# Side-chain replacements in a minibinder against a putative nitroreductase

The target is a putative nitroreductase TM1586 domain-containing protein, and the sequence used may be one domain of it. Its site combines a hydrophobic helical patch, a short strand and several loops bearing aromatic and charged side chains. The binder has 63 residues and three helices.

Target sequence: MVKEVMMTLREAMEKRHMVRKYKDEVIPQDVVKALEERIQECNQKYSLHFFLKTEDGAAFAELIDKLITKNAKNYIVLAGDEKEGVEERVGYASADIMLYAQTLGLNTWWVGASFNKEAVAKLSPEHPVYGVISIGYGETQGTPHASKEDFEVCSYEGTVPDWFKEGVEYALMAPTAYNRQSFYLKGKGNEVQFTYKEGEFQGIDSGLVKYHFEAAAGKENFHWV

Starting binder: MERLRRRYKEELREQSDQPDEVIEELADALMAYAALNSSEGSESFEPGSPEMQELMRKLLYNY

Structure prediction before any mutation:
Amino acid sequence: MVKEVMMTLREAMEKRHMVRKYKDEVIPQDVVKALEERIQECNQKYSLHFFLKTEDGAAFAELIDKLITKNAKNYIVLAGDEKEGVEERVGYASADIMLYAQTLGLNTWWVGASFNKEAVAKLSPEHPVYGVISIGYGETQGTPHASKEDFEVCSYEGTVPDWFKEGVEYALMAPTAYNRQSFYLKGKGNEVQFTYKEGEFQGIDSGLVKYHFEAAAGKENFHWV
Amino acid sequence: MERLRRRYKEELREQSDQPDEVIEELADALMAYAALNSSEGSESFEPGSPEMQELMRKLLYNY
Repeated sequence: MVKEVMMTLREAMEKRHMVRKYKDEVIPQDVVKALEERIQECNQKYSLHFFLKTEDGAAFAELIDKLITKNAKNYIVLAGDEKEGVEERVGYASADIMLYAQTLGLNTWWVGASFNKEAVAKLSPEHPVYGVISIGYGETQGTPHASKEDFEVCSYEGTVPDWFKEGVEYALMAPTAYNRQSFYLKGKGNEVQFTYKEGEFQGIDSGLVKYHFEAAAGKENFHWV
Repeated sequence: MERLRRRYKEELREQSDQPDEVIEELADALMAYAALNSSEGSESFEPGSPEMQELMRKLLYNY
């Protein structure tokens, strides 16, 4: 087990960027075990079937994958049942795991479409796969995505409390499909209403964004309405 | 080939809010893909073709 976390969850949110080119380094077994334990905790908590593959290039073996990745040999299969709310739970658990990986010195890339779906489906014959998280030691730490301004994604009735302002700030750090950031956060008192533009990735993006908002705002300060 | 690359960038910008450096990288990947499969007809690599639209979707979904 990894004995010491080098950064806080907030620091992980600030430092996590998309990284798809990795050093040719094996993830040490104690780090693999820590990842697997976190994955199993998320599986139990959110009723998911995520699992880690290491030293396996199958997910990124197509020509286009070889053109946009380097040493993409480790990934988490994001499997779950086709039940109501599963996509949001996938997104939420993905954020948890990616940020945990960041605190361990790993870099990640959430992949919805540019992985070999047939190869990965064979690894998960009993549960649909919603995506994969590529993971490894990045050649770089990546760069911040282009982001909307706070005023584009939120409103609050009355004086804006610090927890809401911080929640919005960190929600904008979440990865979203196409980098669209199509969410809106409406606050009043201790209530926050979340909406996301309807579409193919609405559920997953909602989970990713809600996790970041909660992590910064503090769940004791509000409830979703 | 320069016109094709420009058209890929235009499509990627229309379909996403990715920054210019990402658009340039993805356009380069699409050009390399097209070049490596050049024995196929040029129309299969037009930005509007079903194959290239699916490839763009795959490349853009992941941010």

All structures and effects here come from comparing predicted complexes, and none is measured. Each design modifies the reference, meaning the best design so far, and is judged against it.

## Helix 3 and the tail

Binder Arg57 to Pro has a strongly negative predicted effect. In helix 3, the arginine forms a salt bridge with target Glu200 while lying near the like-charged Lys117. With proline, the model cannot place the binder reliably. Proline lacks the amide hydrogen that helical hydrogen bonding needs, so it probably distorts a helix that carries many contacts.

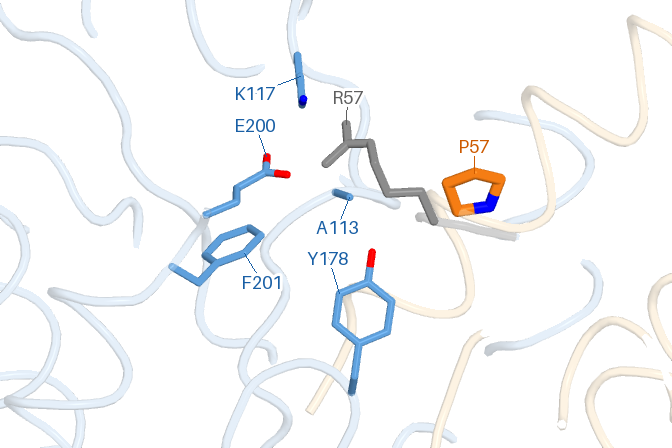
Arg57 to Pro near target Lys117 and Glu200, with the old side chain in gray, the new one in orange and target residues in blue. Each close-up shows one of several predicted models, with close polar atoms joined by dashes; the discussion ignores those that don't recur across predictions.

With binder Tyr63 to Arg, predicted binding is much stronger. The C-terminal tyrosine only grazes the target. Arginine makes a backbone hydrogen bond with target Trp110, packs against Trp110, Pro175, Thr176, Ala177 and Ile204, and forms a salt bridge with Asp205. Its long, positively tipped chain seems well matched to a largely nonpolar pocket containing an acid. Binder Arg57 loses its bridge to target Glu200, but this design becomes the reference.

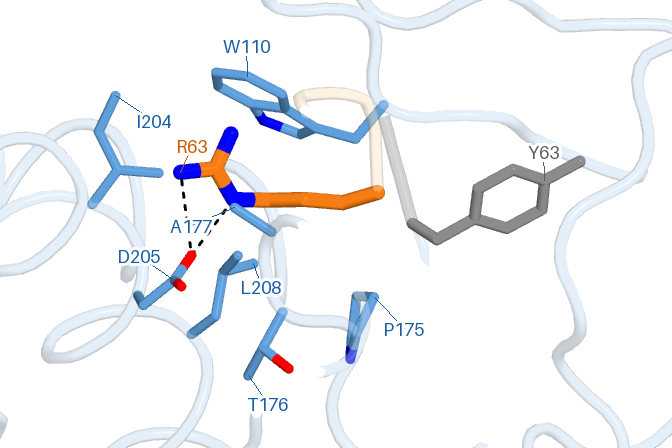
Tyr63 to Arg among target Trp110, Pro175, Ile204 and Asp205.

## Helix 2

Binder Tyr33 to Trp leaves predicted binding about the same. Both rings rest on the target's helical patch of Leu63, Ile64 and Leu67. The larger ring finds no new partner, and the reference keeps tyrosine.

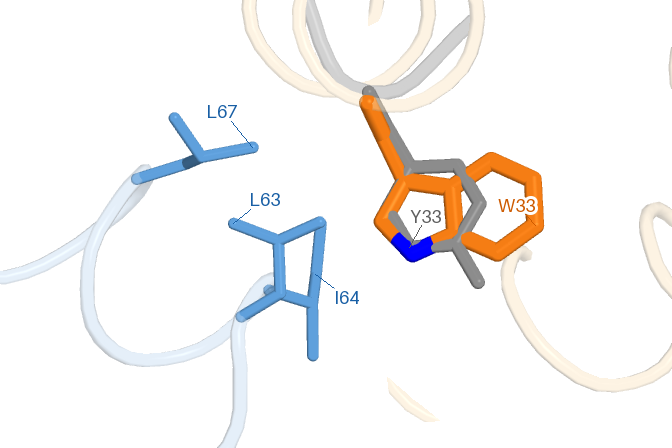
Tyr33 to Trp against target Leu63, Ile64 and Leu67.

Binder Val22 to Phe outperforms the reference in silico. Valine hardly reaches target Met18, whereas phenylalanine packs against both Met18 and Arg20. Methionine and arginine both make good neighbours for an aromatic ring, which may explain the gain. Binder Arg57 also regains its bridge to target Glu200, while binder Glu21 loses a hydrogen bond to target Thr143. Phe22 joins Arg63 in the reference.

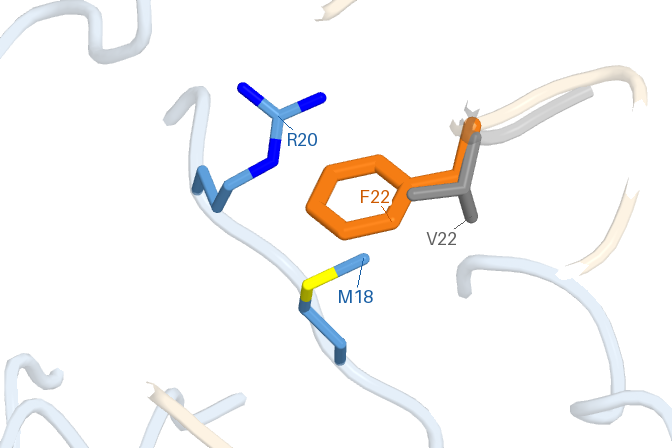
Val22 to Phe beside target Met18 and Arg20.

## The target's Tyr178 loop and its surroundings

Binder Asp17 to Ser, Lys58 to Trp and Leu60 to Ile are together strongly disfavored by the calculation. Ser17, in the loop after helix 1, keeps the hydrogen bonds to target Tyr178 and Asn179 but loses the salt bridge with Arg180. In helix 3, Trp58 retains target Ala113 but not Ser114. Ile60 preserves leucine's contacts with target Tyr178, though its branched side chain is generally less suited to helices. The loss cannot be assigned to one replacement, and none is kept.

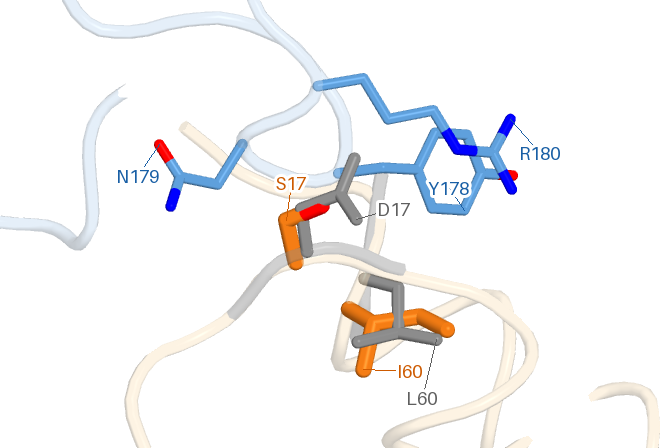
Asp17 to Ser and Leu60 to Ile around target Tyr178, Asn179 and Arg180.

Binder Arg63 to Tyr underperforms by a wide margin in silico. Unlike in the starting design, tyrosine now occupies the pocket, keeping the backbone bond to target Trp110 and much of the packing. It trades target Ile204 for Leu208, however, and offers Asp205 a neutral hydrogen bond in place of a salt bridge. This suggests that the charge matters beyond simply filling the space. Arg63 stays.

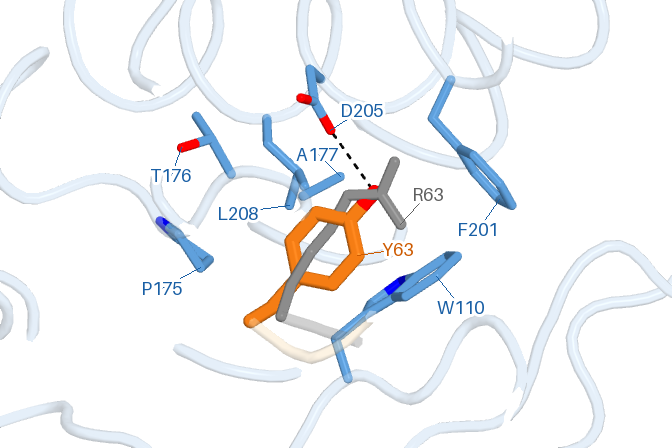
Arg63 to Tyr among target Trp110, Asp205 and Leu208.

For binder Gln15 to Glu, Phe22 to Leu and Tyr33 to Pro, the predicted effect is strongly negative. Glu15, in helix 1, keeps the backbone hydrogen bond to target Arg180, although binder Asp17 loses its salt bridge there. Leu22 reaches target Met18 but not Arg20. Pro33 gives up tyrosine's contacts with the hydrophobic patch and may bend helix 2. The proline is a plausible main cause, but it is not tested alone. The reference stands.

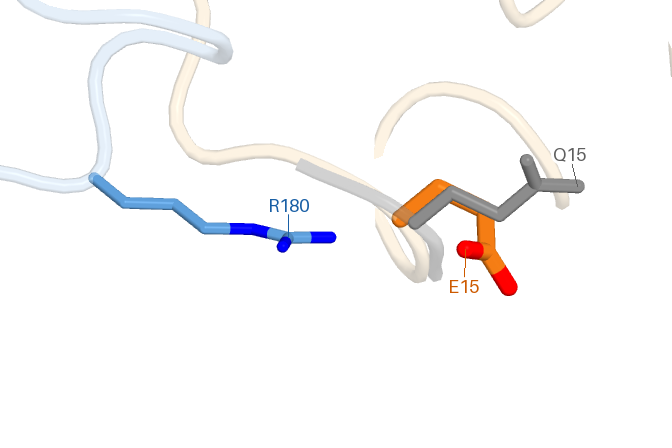
Gln15 to Glu next to target Arg180.

Binder Pro19 to Ile, Tyr33 to Phe and Tyr61 to Glu give much weaker predicted binding. Ile19, in the loop, shifts from target Ala146 to His145, and Phe33 keeps the tyrosine's partners. Glu61, at the end of helix 3, gains hydrogen bonds to the backbone of target Gly112, Ala113 and Tyr178 but loses packing on Glu200 and Phe201. Binder residues 15 to 17 also lose contacts with target Tyr178 and Arg180. Partly burying an acid may be costly, though the three effects cannot be separated. All are dropped.

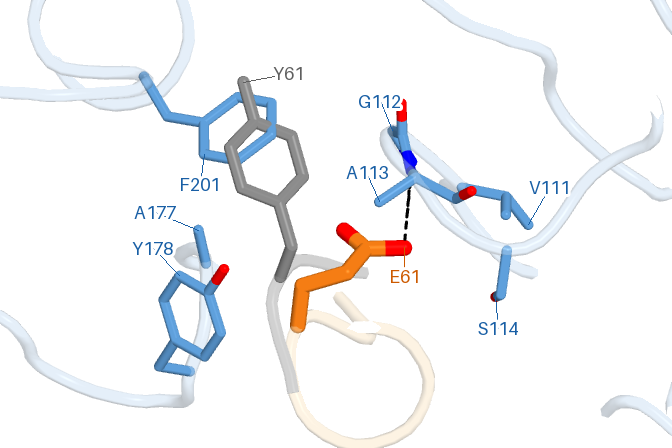
Tyr61 to Glu near target Gly112, Ala113, Tyr178 and Phe201.

The combination of binder Arg6 to Glu, Pro19 to Asp and Tyr61 to Ala is favored by the calculation. Position 6, in helix 1, has no lasting target contact with either residue. Asp19 keeps proline's contact with target Ala146, hydrogen bonds to that residue's backbone and also packs on His145. Ala61 retains target Tyr178 and Phe201 while giving up Gly112, Ala113 and Glu200. Next to it, binder Asn62 gains a hydrogen bond to the backbone of target Ser114, perhaps because it has more room. The bridge from binder Arg57 to target Glu200 disappears again. The gain belongs to the set, and all three enter the reference.

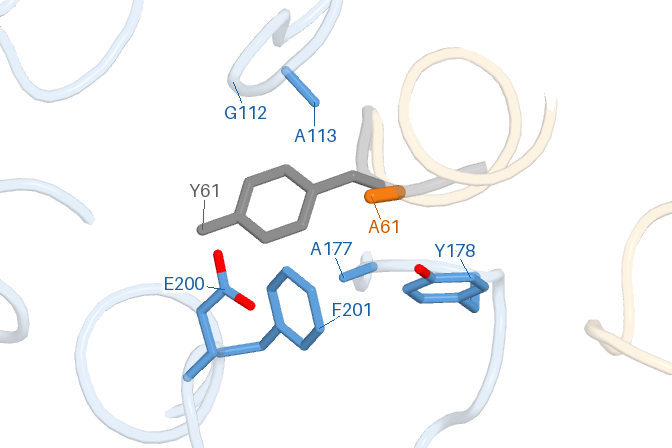
Tyr61 to Ala near target Gly112, Ala113, Tyr178 and Phe201.

## The connecting loop and the interface margins

Binder Tyr8 to Phe has an essentially neutral predicted effect. Neither ring makes a stable target contact from helix 1, so removing the hydroxyl costs no interface bond. Tyr8 remains.

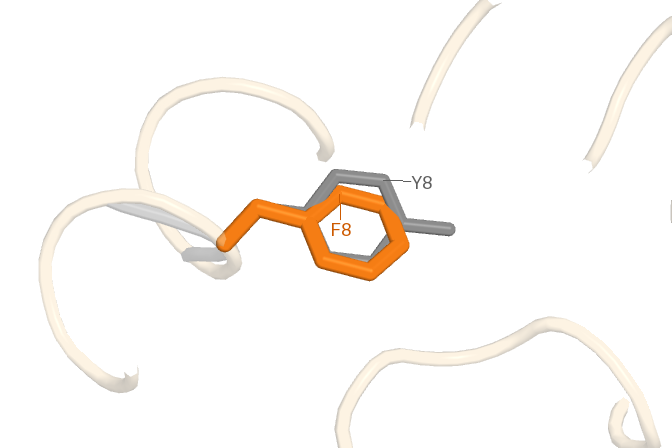
Tyr8 to Phe, with no target residue close enough to be drawn.

Binder Asp17 to Glu performs on a par with the reference in silico. The hydrogen bonds to target Tyr178 and Asn179 persist, while the salt bridge with Arg180 gives way to packing on Asn179 and Arg180. That bridge therefore seems dispensable, at least while the residue stays acidic. Asp17 is retained.

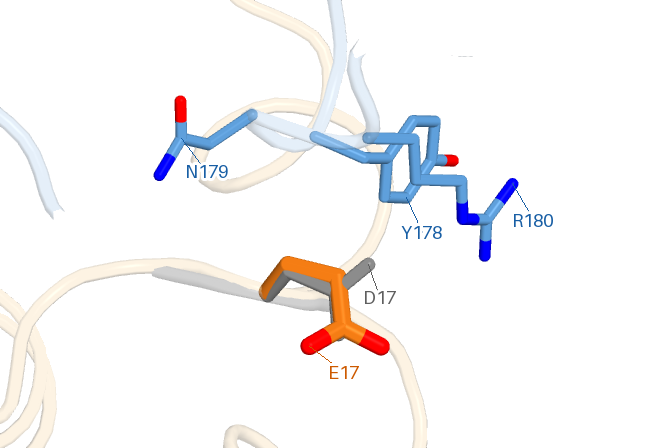
Asp17 to Glu beside target Tyr178, Asn179 and Arg180.

With binder Asn37 to Thr, predicted binding is virtually unchanged. Both side chains only brush target Leu63 from helix 2, so there seems little to gain or lose. The reference keeps asparagine.

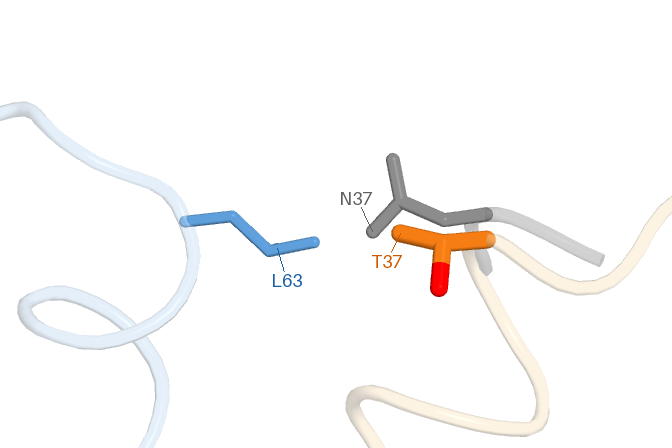
Asn37 to Thr near target Leu63.

Binder Gln18 to Glu is neither favored nor disfavored by the calculation. This loop residue moves its packing from target Tyr178 to Asn179, and the added charge finds no salt bridge partner. The replacement is not carried forward.

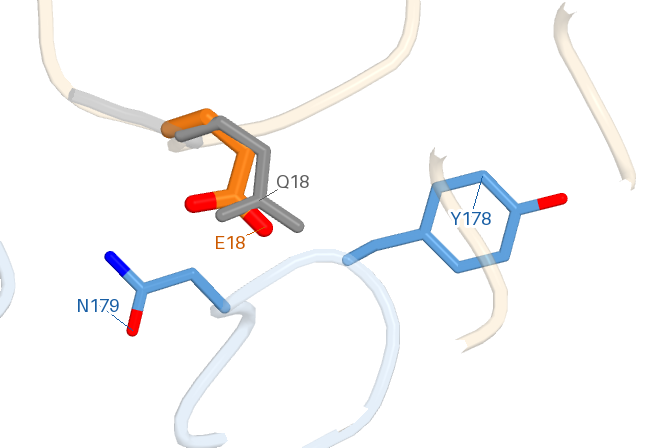
Gln18 to Glu beside target Tyr178 and Asn179.

## The C-terminal segment and its neighbours

Binder Gln18 to Glu, Asp20 to Glu and Asn62 to Ser together underperform in silico. Glu18, neutral when tried alone, here touches target Tyr178 and Asn179, while position 20 in helix 2 stays clear of the target. Asn62 packs on target Trp109 and Val111 and hydrogen bonds to the backbone of Gly112, Ala113 and Ser114, as well as to the Ser114 side chain. The shorter serine keeps only Trp109, to which it hydrogen bonds. Losing the amide's network is the likeliest cause, although no design isolates it. The reference is unchanged.

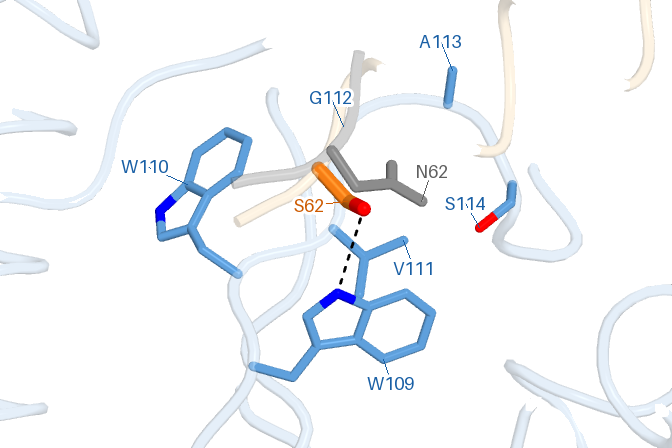
Asn62 to Ser along the target segment from Trp109 to Ser114.

The predicted effect of binder Asn37 to Glu, Lys58 to Arg and Arg63 to Trp is negative. Glu37 now packs on target Leu63, and Arg58 gains salt bridges with target Glu62 and Asp65. Trp63 fills the pocket but, like tyrosine, makes a hydrogen bond to target Asp205 instead of a salt bridge. Binder Asn62 also loses target Val111 and Gly112. The result fits a preference for positive charge at position 63, without isolating it. None of the three is adopted.

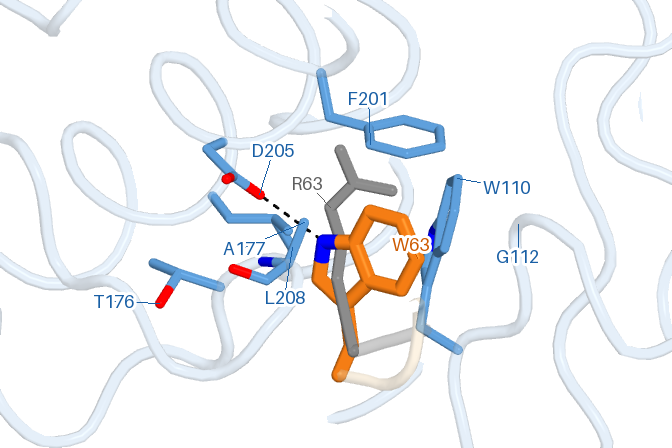
Arg63 to Trp among target Trp110, Phe201 and Asp205.

With binder Phe22 to Tyr, Leu59 to Glu and Leu60 to Ala, predicted binding is weaker. Tyr22 keeps the ring contacts with target Met18 and Arg20. Glu59 hydrogen bonds to target Ser114, but abandons leucine's packing on Ile64 and Ile68 and lies near the like-charged Asp65. Ala60 still touches target Tyr178, though the backbone bond passes to binder Ala61. Exchanging hydrophobic packing for charge repulsion at position 59 probably contributes. The set is discarded.

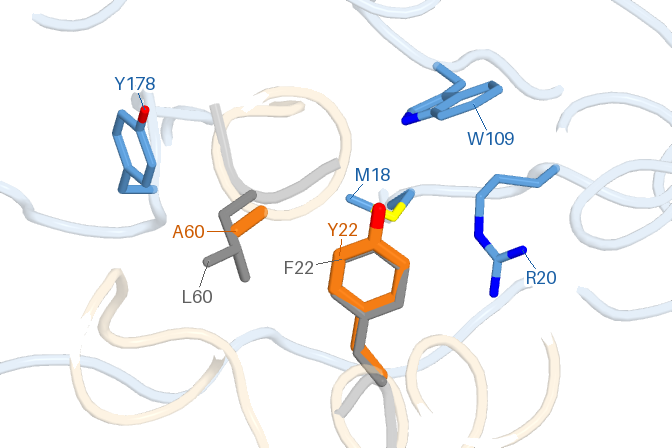
Phe22 to Tyr and Leu60 to Ala, with target Met18, Arg20, Trp109 and Tyr178.

Binder Asp17 to Lys, Phe22 to Leu and Leu36 to Arg are jointly disfavored by the calculation. Lys17 preserves the hydrogen bonds to target Tyr178 and Asn179, but its positive charge cannot pair with Arg180. Leu22 again misses target Arg20. Arg36, in helix 2, still packs on target Leu63 but brings a charge to a nonpolar surface. Any of these could contribute, and the reference holds.

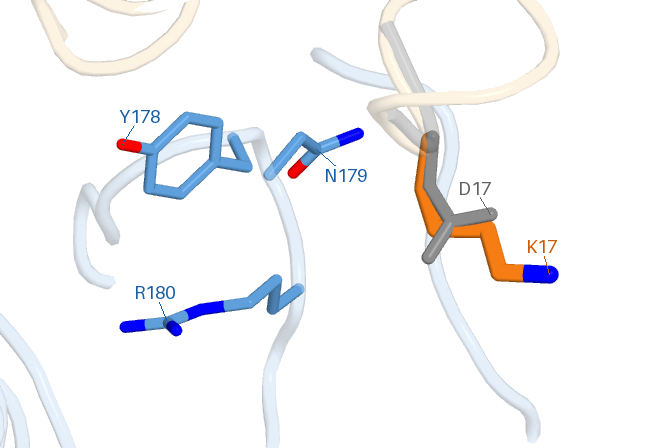
Asp17 to Lys beside target Tyr178, Asn179 and Arg180.

Binder Lys58 to Arg makes no clear difference to predicted binding. Arginine keeps the packing on target Ala113 and Ser114, and adds a salt bridge with Glu62 and hydrogen bonds to the backbone of Ala113, Ser114 and Phe115. The contacts do not explain why these additions bring no gain. Lys58 stays.

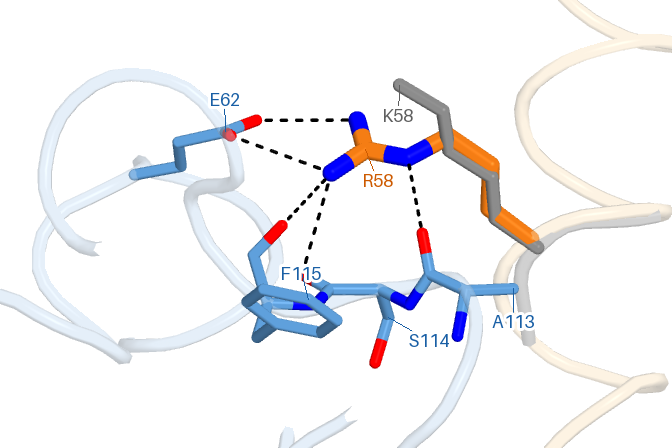
Lys58 to Arg near target Glu62, Ala113, Ser114 and Phe115.

## What the target wants

The best design overall carries Arg6 to Glu, Pro19 to Asp, Val22 to Phe, Tyr61 to Ala and Tyr63 to Arg. It far outperforms the starting binder in silico, and its interface is predicted with confidence.

Final binder: MERLRERYKEELREQSDQDDEFIEELADALMAYAALNSSEGSESFEPGSPEMQELMRKLLANR

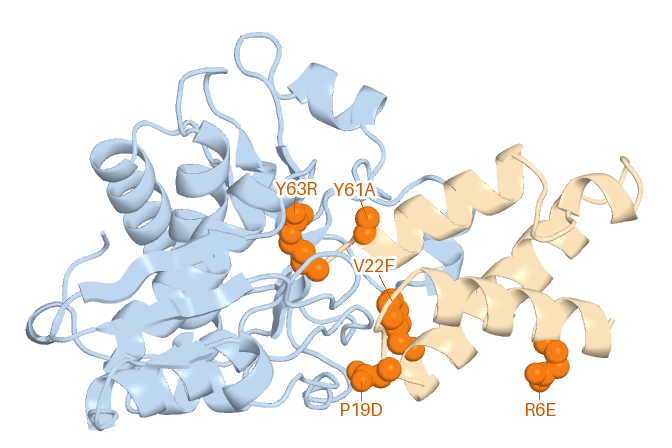
The final complex, with the target in pale blue, the binder in pale orange and the side chains that differ from the start as orange spheres.

The predictions most clearly favor arginine at binder position 63, packed against target Trp110 and paired with Asp205, and phenylalanine at position 22, against target Met18 and Arg20. Each is supported by a replacement made alone.

With less direct evidence, they favor Asn62 bonded along the target's Gly112 to Ser114 loop, and an acid at position 17 facing target Arg180. Asp19 and Ala61 are favored as part of a set with Glu6. Binder Leu60 holds target Tyr178, while an aromatic ring at position 33 and leucines at 36, 55 and 59 cover the target's helical patch. Conservative replacements at positions 8, 18, 37 and 58 make little predicted difference.

The calculations argue against proline within helices 2 and 3, and against a neutral aromatic in place of Arg63. More tentatively, they disfavor shortening Asn62, removing the acid at position 17, and placing charges at positions 36, 59 or 61, where the binder meets nonpolar parts of the target.